Our target is a bacterial NIF system FeS cluster assembly NifU C-terminal domain-containing protein.

Target sequence: MEQIIPQQHRELASRIELALSQIRPYLEADAGDITLKEITEDLVVKVELHGSCVDCSLISMTMKGGVESAIKSVAPEIKSIEAINL

Starting minibinder: DDDEDILRERVIRNFYRFAKQIYRRIRRRLARAAAAGGDDDDDDDDDGDLSDDERRRYRRELEKMERFLERIWERILELRRRRAERRARRAAS

Structure prediction before any mutation:
Amino acid sequence: MEQIIPQQHRELASRIELALSQIRPYLEADAGDITLKEITEDLVVKVELHGSCVDCSLISMTMKGGVESAIKSVAPEIKSIEAINL
Amino acid sequence: DDDEDILRERVIRNFYRFAKQIYRRIRRRLARAAAAGGDDDDDDDDDGDLSDDERRRYRRELEKMERFLERIWERILELRRRRAERRARRAAS
Repeated sequence: MEQIIPQQHRELASRIELALSQIRPYLEADAGDITLKEITEDLVVKVELHGSCVDCSLISMTMKGGVESAIKSVAPEIKSIEAINL
Repeated sequence: DDDEDILRERVIRNFYRFAKQIYRRIRRRLARAAAAGGDDDDDDDDDGDLSDDERRRYRRELEKMERFLERIWERILELRRRRAERRARRAAS
């Protein structure tokens, strides 16, 4: 929809969306959300985090790191994960 | 489909493992501070790297993380149960 996904990465995007769907309910408990925005040709995955608590708590750091770990578990070929607005 | 549920569990398990790792780190840090400050011959020494306010903050964060980890663990168990049920049905067919 508002995503930028090269055609050759459509299957990869499907796996990433599966990962996001599994963790999204836990983000929504804190009024947060996460959307896949782009997969670059270099295999950088860009996501947007919405409404998450962003103070300097360890819980906030856990959420960011946990998302990356979850995505890499089903998409190990990605180079890195980047949060556009955090 | 079994293949999707395997991926779903892998995702949630890795999410859980990372969160649990952070939880254990905080808990160990709080336990070290409590042991140094909780001995019989100490009374108000804020030793280690945690003040009373920081210990209280970490305690609150641990409580939030415990509820969070419980919800994730319940999802893992549900996915495992569904998979075991499907394996049993395939073996019976």

Every structure and outcome here comes from computational prediction, with nothing measured at the bench.

## Candidate 1

We begin with the binder mutations Arg10→Tyr + Phe15→Ile + Arg71→Phe. Arg10 touches target Ser73, Arg71 meets target Tyr26, and Phe15 sits among target Ile23, Tyr26, Met63 and Gly66.

The modelled interface deteriorates. No reliable binding pose emerges, so contacts cannot tell us why.

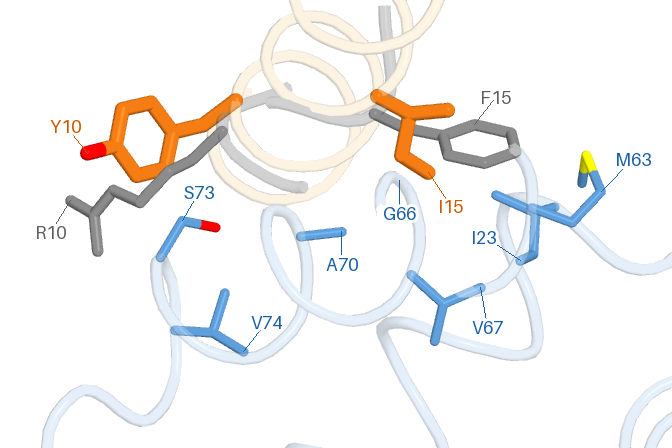
Phe15→Ile + Arg10→Tyr near target Ile23, Met63 and Ser73, with old side chains gray, new ones orange and target residues blue. Dashes in these pictures mark polar contacts in a single prediction; the text counts only contacts that most of the models share.

## Candidate 2

Back on the starting design, we try Ile12→Leu, where the binder's first helix rests against target Gln22.

The modelled interface improves, making this the current lead. Leucine touches the same glutamine, so the contacts leave the gain unexplained, though its different branching may suit the helix better.

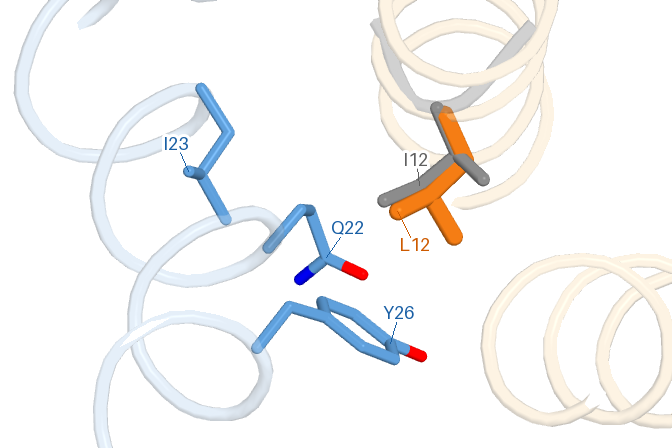
Ile12→Leu beside target Gln22, Ile23 and Tyr26.

## Candidate 3

Next comes Phe15→Met + Glu61→Asp + Arg71→Gln. Phe15 now contacts target Ile23, Tyr26 and Gly66. From the second helix, Glu61 grazes target Ser57 and Leu58, and Arg71 meets Tyr26.

Here the modelled interface deteriorates. Asp61 reaches target Leu58 and Ile59, and Gln71 keeps Tyr26. Met15 trades target Ile23 and Tyr26 for Met63 and Val67, suggesting that phenylalanine spans this hydrophobic patch better.

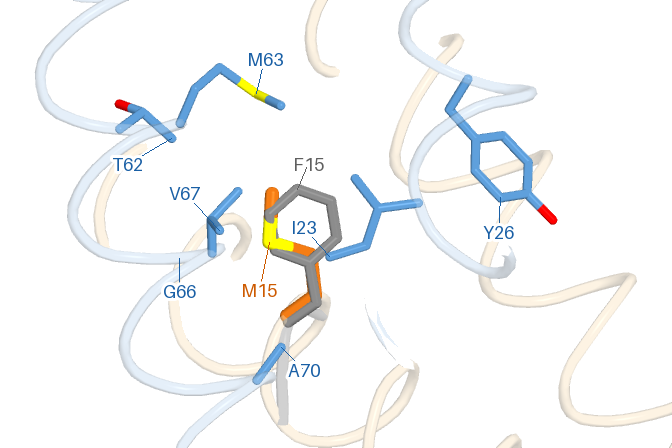
Phe15→Met among target Ile23, Tyr26, Met63 and Val67.

## Candidate 4

Now take Arg10→Phe + Asn14→Glu + Phe15→Met + Ile22→Met. Arg10 and Asn14 touch target Ser73, Phe15 occupies its patch, and Ile22 meets target Met61.

The modelled interface deteriorates. Glu14 hydrogen-bonds to Ser73, but Met15 again misses target Ile23 and Tyr26, and Met22 only brushes target Thr62. Lost packing may outweigh the new bond.

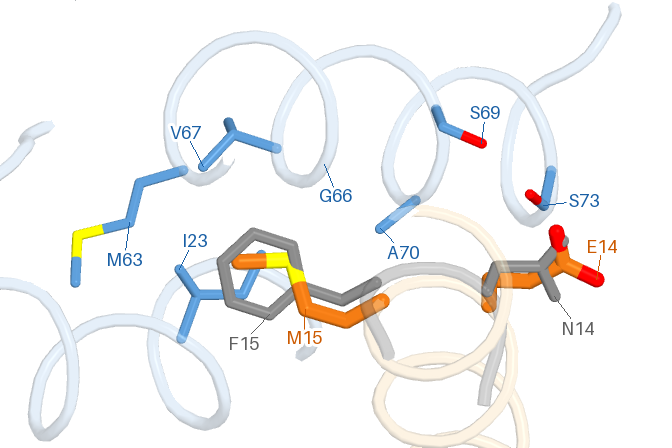
Phe15→Met + Asn14→Glu near target Met63, Gly66 and Ser73.

## Candidate 5

Consider Leu12→Met + Asn14→Gly + Phe68→Leu. The outgoing residues touch target Gln22, Ser73 and Tyr26, respectively.

The modelled interface improves, and all three mutations enter the current lead. Met12 adds target Tyr26, Gly14 makes a backbone hydrogen bond to target Ser69, and Leu68 touches target Met63 as well as Tyr26. Fuller hydrophobic packing around the tyrosine may help, though we cannot separate the contributions.

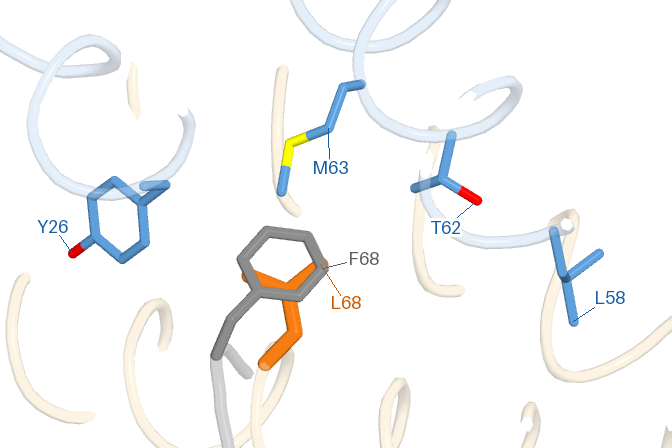
Phe68→Leu beside target Tyr26 and Met63.

## Candidate 6

This candidate carries Leu7→Ile + Arg17→Tyr + Glu61→Arg + Arg75→His. Leu7 touches target Leu18 and Val74, Arg17 has no consistent partner, Glu61 meets target Leu58, and Arg75 hydrogen-bonds to target Gln22.

The modelled interface deteriorates sharply. The mutated positions keep their partners, but binder Val11 loses Gln22 and binder Met65 loses Leu58. Those small shifts hardly explain so large a drop.

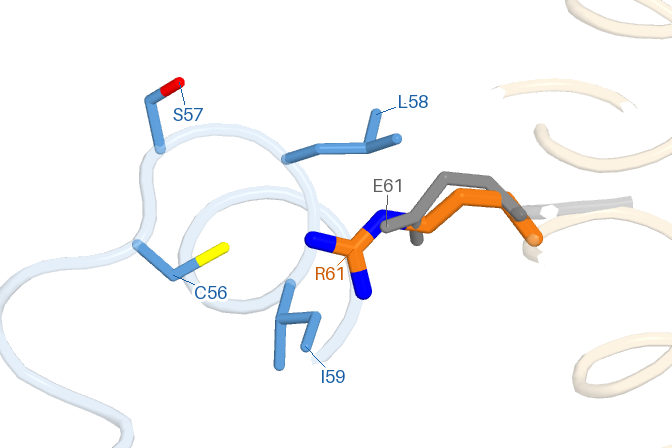
Glu61→Arg near target Ser57, Leu58 and Ile59.

## Candidate 7

We turn to Leu7→Met + Val11→Ile + Met65→Leu + Arg75→Glu. Leu7 and Arg75 sit as before. Val11 nestles among target Ala19, Gln22, Ile23 and Val74, while Met65 covers target Leu58, Ile59 and Thr62.

The modelled interface holds about steady, so the current lead stays. Met7, Ile11 and Leu65 keep most of the old partners, and Glu75 hydrogen-bonds to target Tyr26 instead. Similar hydrophobic side chains seem tolerated, unless gains and losses cancel.

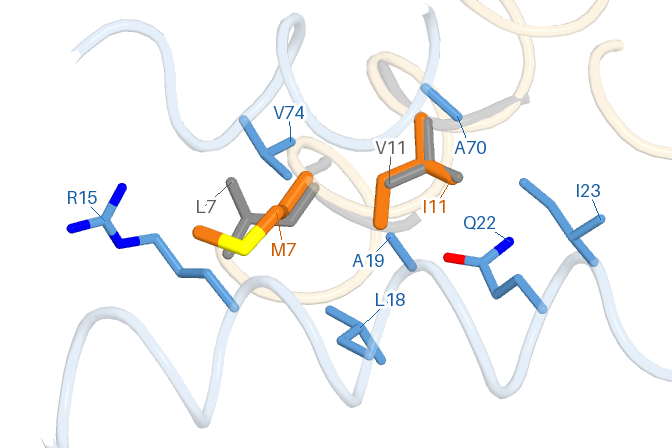
Val11→Ile + Leu7→Met near target Leu18, Ala19 and Val74.

## Candidate 8

What about Val11→Gln + Met12→Tyr + Gly14→Tyr? Val11 occupies that largely nonpolar niche, Met12 touches target Gln22 and Tyr26, and Gly14 bonds to target Ser69.

The modelled interface deteriorates badly, and the binder cannot be placed with confidence. A buried polar glutamine or crowding by the tyrosines could be responsible, but we have no contacts to check.

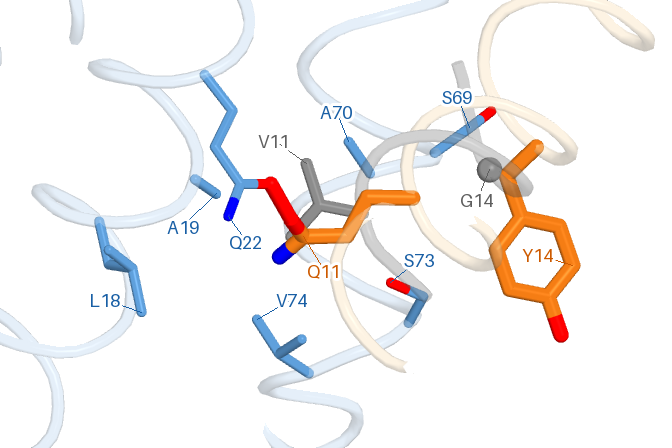
Val11→Gln + Gly14→Tyr near target Ala19, Ser69 and Val74.

## Candidate 9

Next is Phe18→Ile + Glu61→Val + Lys64→Met. Phe18 lies over target Thr62, Gly65 and Gly66, while Glu61 and Lys64 meet target Leu58 and Ile59, respectively.

With these, the modelled interface deteriorates. Val61 and Met64 keep those partners, but Ile18 exchanges Thr62 for target Ser69. Glycines leave a flat stretch of helix, which a ring may cover better than a branched chain.

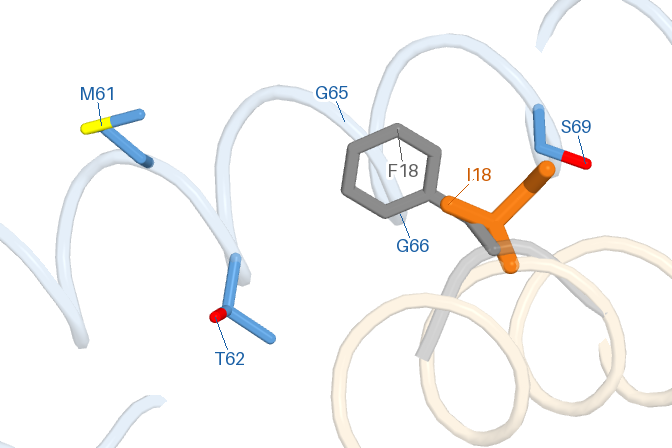
Phe18→Ile over target Thr62, Gly65 and Gly66.

## Candidate 10

Here we have Val11→Phe + Ile26→Met + Arg71→Ile. Val11 fills its niche, Ile26 touches target Leu58, and Arg71 lies against target Tyr26.

The modelled interface deteriorates steeply. Met26 and Ile71 retain their partners, and Phe11 reaches the target's Ala70 and Ile71. However, binder Met12, Phe15 and Ile72 all lose Tyr26, perhaps because the bulky ring wedges the surfaces apart.

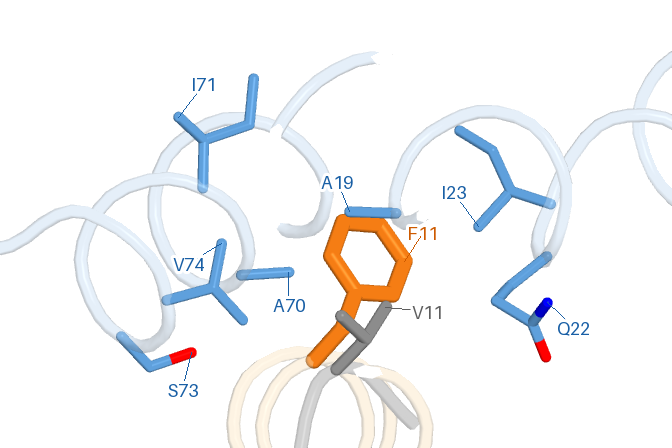
Val11→Phe among target Ala19, Ile23, Ala70 and Ile71.

## Candidate 11

Now comes Phe18→Leu + Glu61→Arg + Lys64→Arg + Arg71→Lys. Phe18 covers the target's glycines, and the others touch target Leu58, Ile59 and Tyr26, in that order.

The modelled interface deteriorates greatly, leaving no trustworthy pose to inspect. Losing the ring at binder position 18 may again matter, as might the added positive charge.

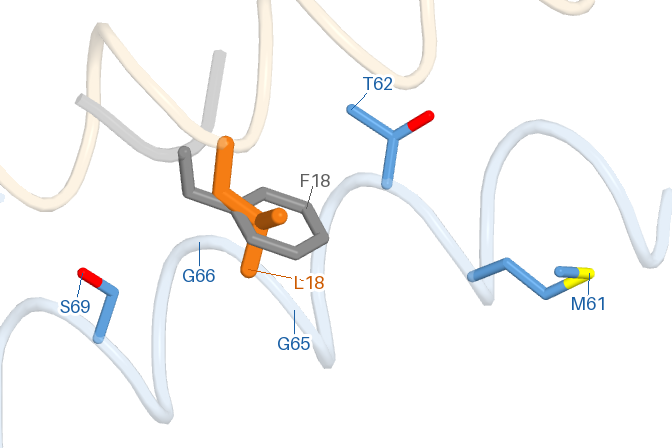
Phe18→Leu near target Thr62, Gly65 and Gly66.

## Candidate 12

We move to Arg8→Tyr + Arg17→Trp + Ile26→Val. Arg8 rests on target Leu18 and Gln22, Arg17 lacks a regular partner, and Ile26 meets target Leu58.

This time the modelled interface deteriorates. Tyr8 and Val26 keep the same neighbours, Trp17 skims target Ser69, and binder Val11 loses Gln22. The contacts offer no clear cause.

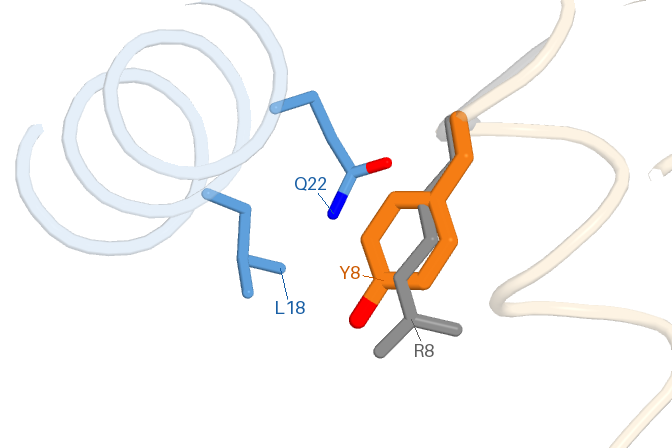
Arg8→Tyr beside target Leu18 and Gln22.

## Candidate 13

Take Arg10→Leu + Gly14→Glu + Ile22→Asp + Met65→Leu. Arg10 touches target Ser73 and Val74, and Gly14 bonds to target Ser69. Ile22 and Met65 share target Leu58, with Met65 also on target Ile59 and Thr62.

The modelled interface improves, and this becomes the current lead. Leu10 keeps its partners, while Leu65 retains Ile59 and Thr62. Glu14 hydrogen-bonds to Ser69 and lies along target Ala70 and Ser73, Asp22 bonds to Thr62, and binder Glu61 bonds to Ile59's backbone.

Pairing carboxylates with hydroxyls plausibly helps. But Glu14 appeared in a losing candidate and Leu65 in a neutral one, so the credit belongs to the combination.

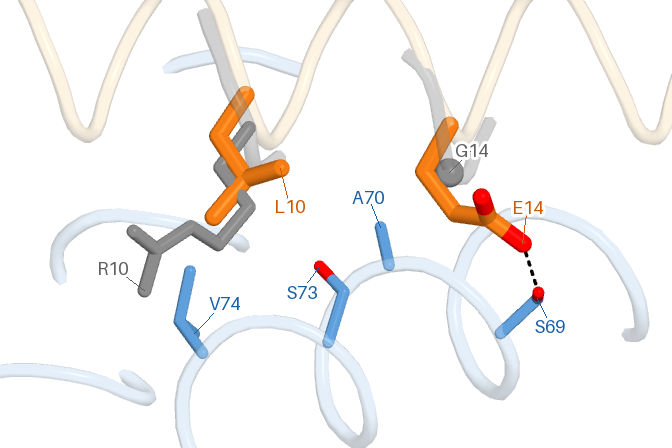
Gly14→Glu + Arg10→Leu along target Ser69, Ala70, Ser73 and Val74.

## Candidate 14

Next we try Arg8→Tyr + Glu14→Met + Ile26→Leu. Arg8 touches target Gln22, Glu14 bonds to target Ser69, and Ile26 meets target Leu58.

The modelled interface deteriorates severely. Tyr8 adds target Leu18 and Leu26 keeps Leu58, but Met14 bonds to Ser69 only through backbone, and binder Phe15 loses target Tyr26. Either loss could contribute.

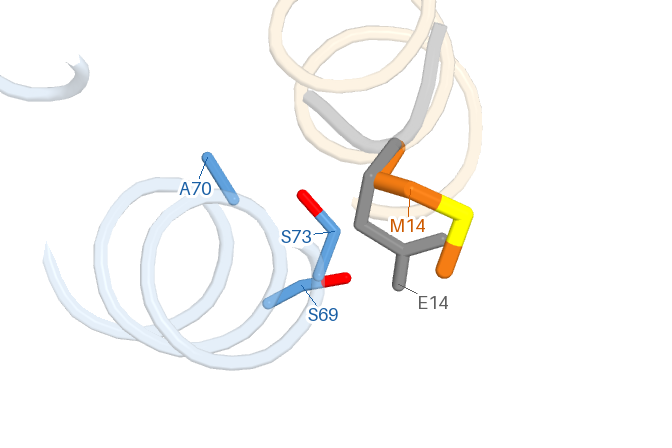
Glu14→Met beside target Ser69, Ala70 and Ser73.

## Candidate 15

Consider Leu7→Phe + Phe15→His + Leu68→Phe. Leu7 meets target Leu18, Phe15 spans target Ile23, Tyr26 and Gly66, and Leu68 touches target Tyr26 and Met63.

The modelled interface deteriorates by a wide margin. Phe7 gains neighbours and Phe68 keeps the old ones, while His15 misses Tyr26. A smaller, more polar ring probably suits this patch poorly.

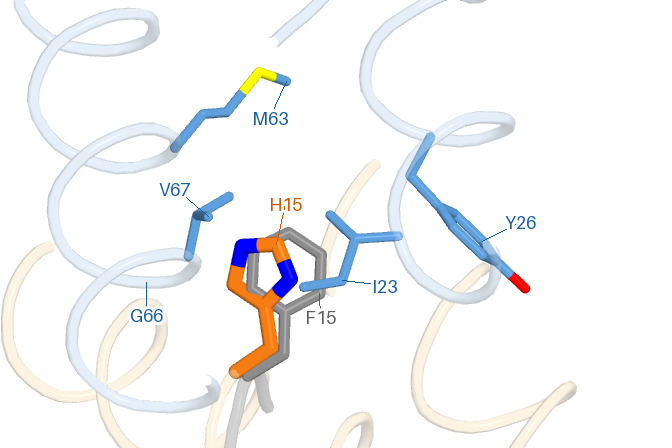
Phe15→His among target Ile23, Tyr26 and Gly66.

## Candidate 16

Here is a single mutation, Arg8→Ile, at a position touching target Gln22.

The modelled interface is essentially unchanged, and we keep the current lead. Ile8 touches both Gln22 and target Leu18, suggesting that arginine's charge is dispensable here.

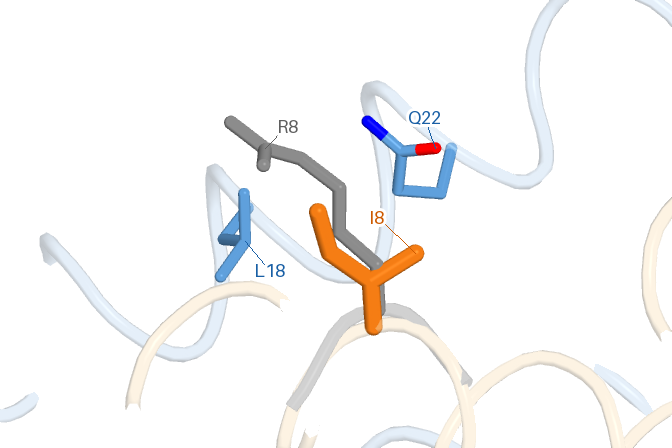
Arg8→Ile beside target Leu18 and Gln22.

## Candidate 17

Now take Val11→Met + Phe15→Pro + Ile26→Val + Arg71→Asn. Val11 touches target Ala19 and Ile23, Phe15 fills its patch, and Ile26 and Arg71 meet target Leu58 and Tyr26, respectively.

The modelled interface deteriorates drastically, with no dependable pose. Proline removes the aromatic ring and probably disrupts the first helix, although no contacts can confirm this.

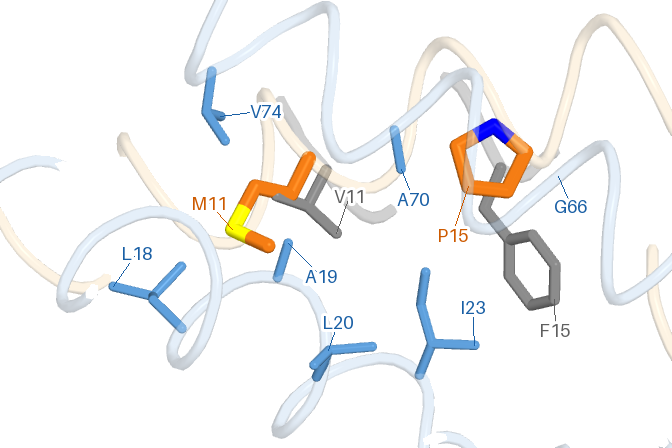
Val11→Met + Phe15→Pro, laid onto the earlier design's pose, near target Ala19, Ile23 and Gly66.

## What this target wants

Candidate 13 is the overall best, with a confidently modelled interface that improves greatly on the start. Its net mutations are Arg10→Leu + Ile12→Met + Asn14→Glu + Ile22→Asp + Met65→Leu + Phe68→Leu.

Final sequence: DDDEDILRELVMREFYRFAKQDYRRIRRRLARAAAAGGDDDDDDDDDGDLSDDERRRYRRELEKLERLLERIWERILELRRRRAERRARRAAS

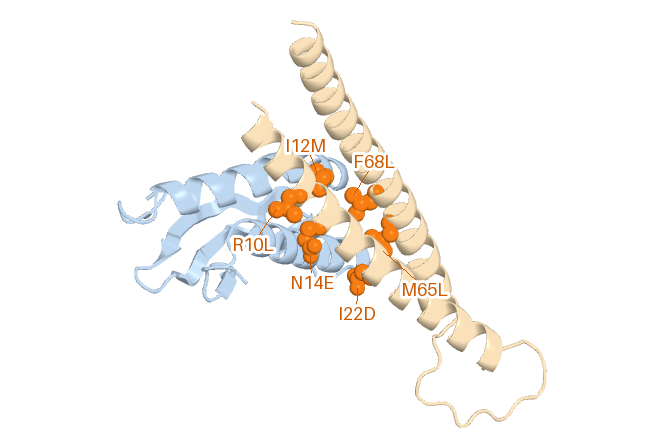
The final complex, with the target pale blue, the binder pale orange and side chains that differ from the start as orange spheres.

Most mutations came in groups, so our lessons are inferences. The predictions favor a hydrophobic centre on the binder's first helix: Phe15 against target Ile23, Tyr26 and Gly66, Phe18 over the target's glycines, and a compact valine, or perhaps isoleucine, at position 11. Binder Met12, Leu68, Arg71 and Ile72 surround target Tyr26, while binder Ile26 and Leu65 cover target Leu58 and Ile59.

Around that centre, the predictions favor hydrogen-bond partners: binder Glu14 for target Ser69, Asp22 for target Thr62, Glu61 for the backbone of target Ile59, and Arg75 for target Gln22.

They disfavor candidates that replace either central phenylalanine, put glutamine, methionine or phenylalanine at binder position 11, place arginine at binder position 61, or loosen the packing around target Tyr26.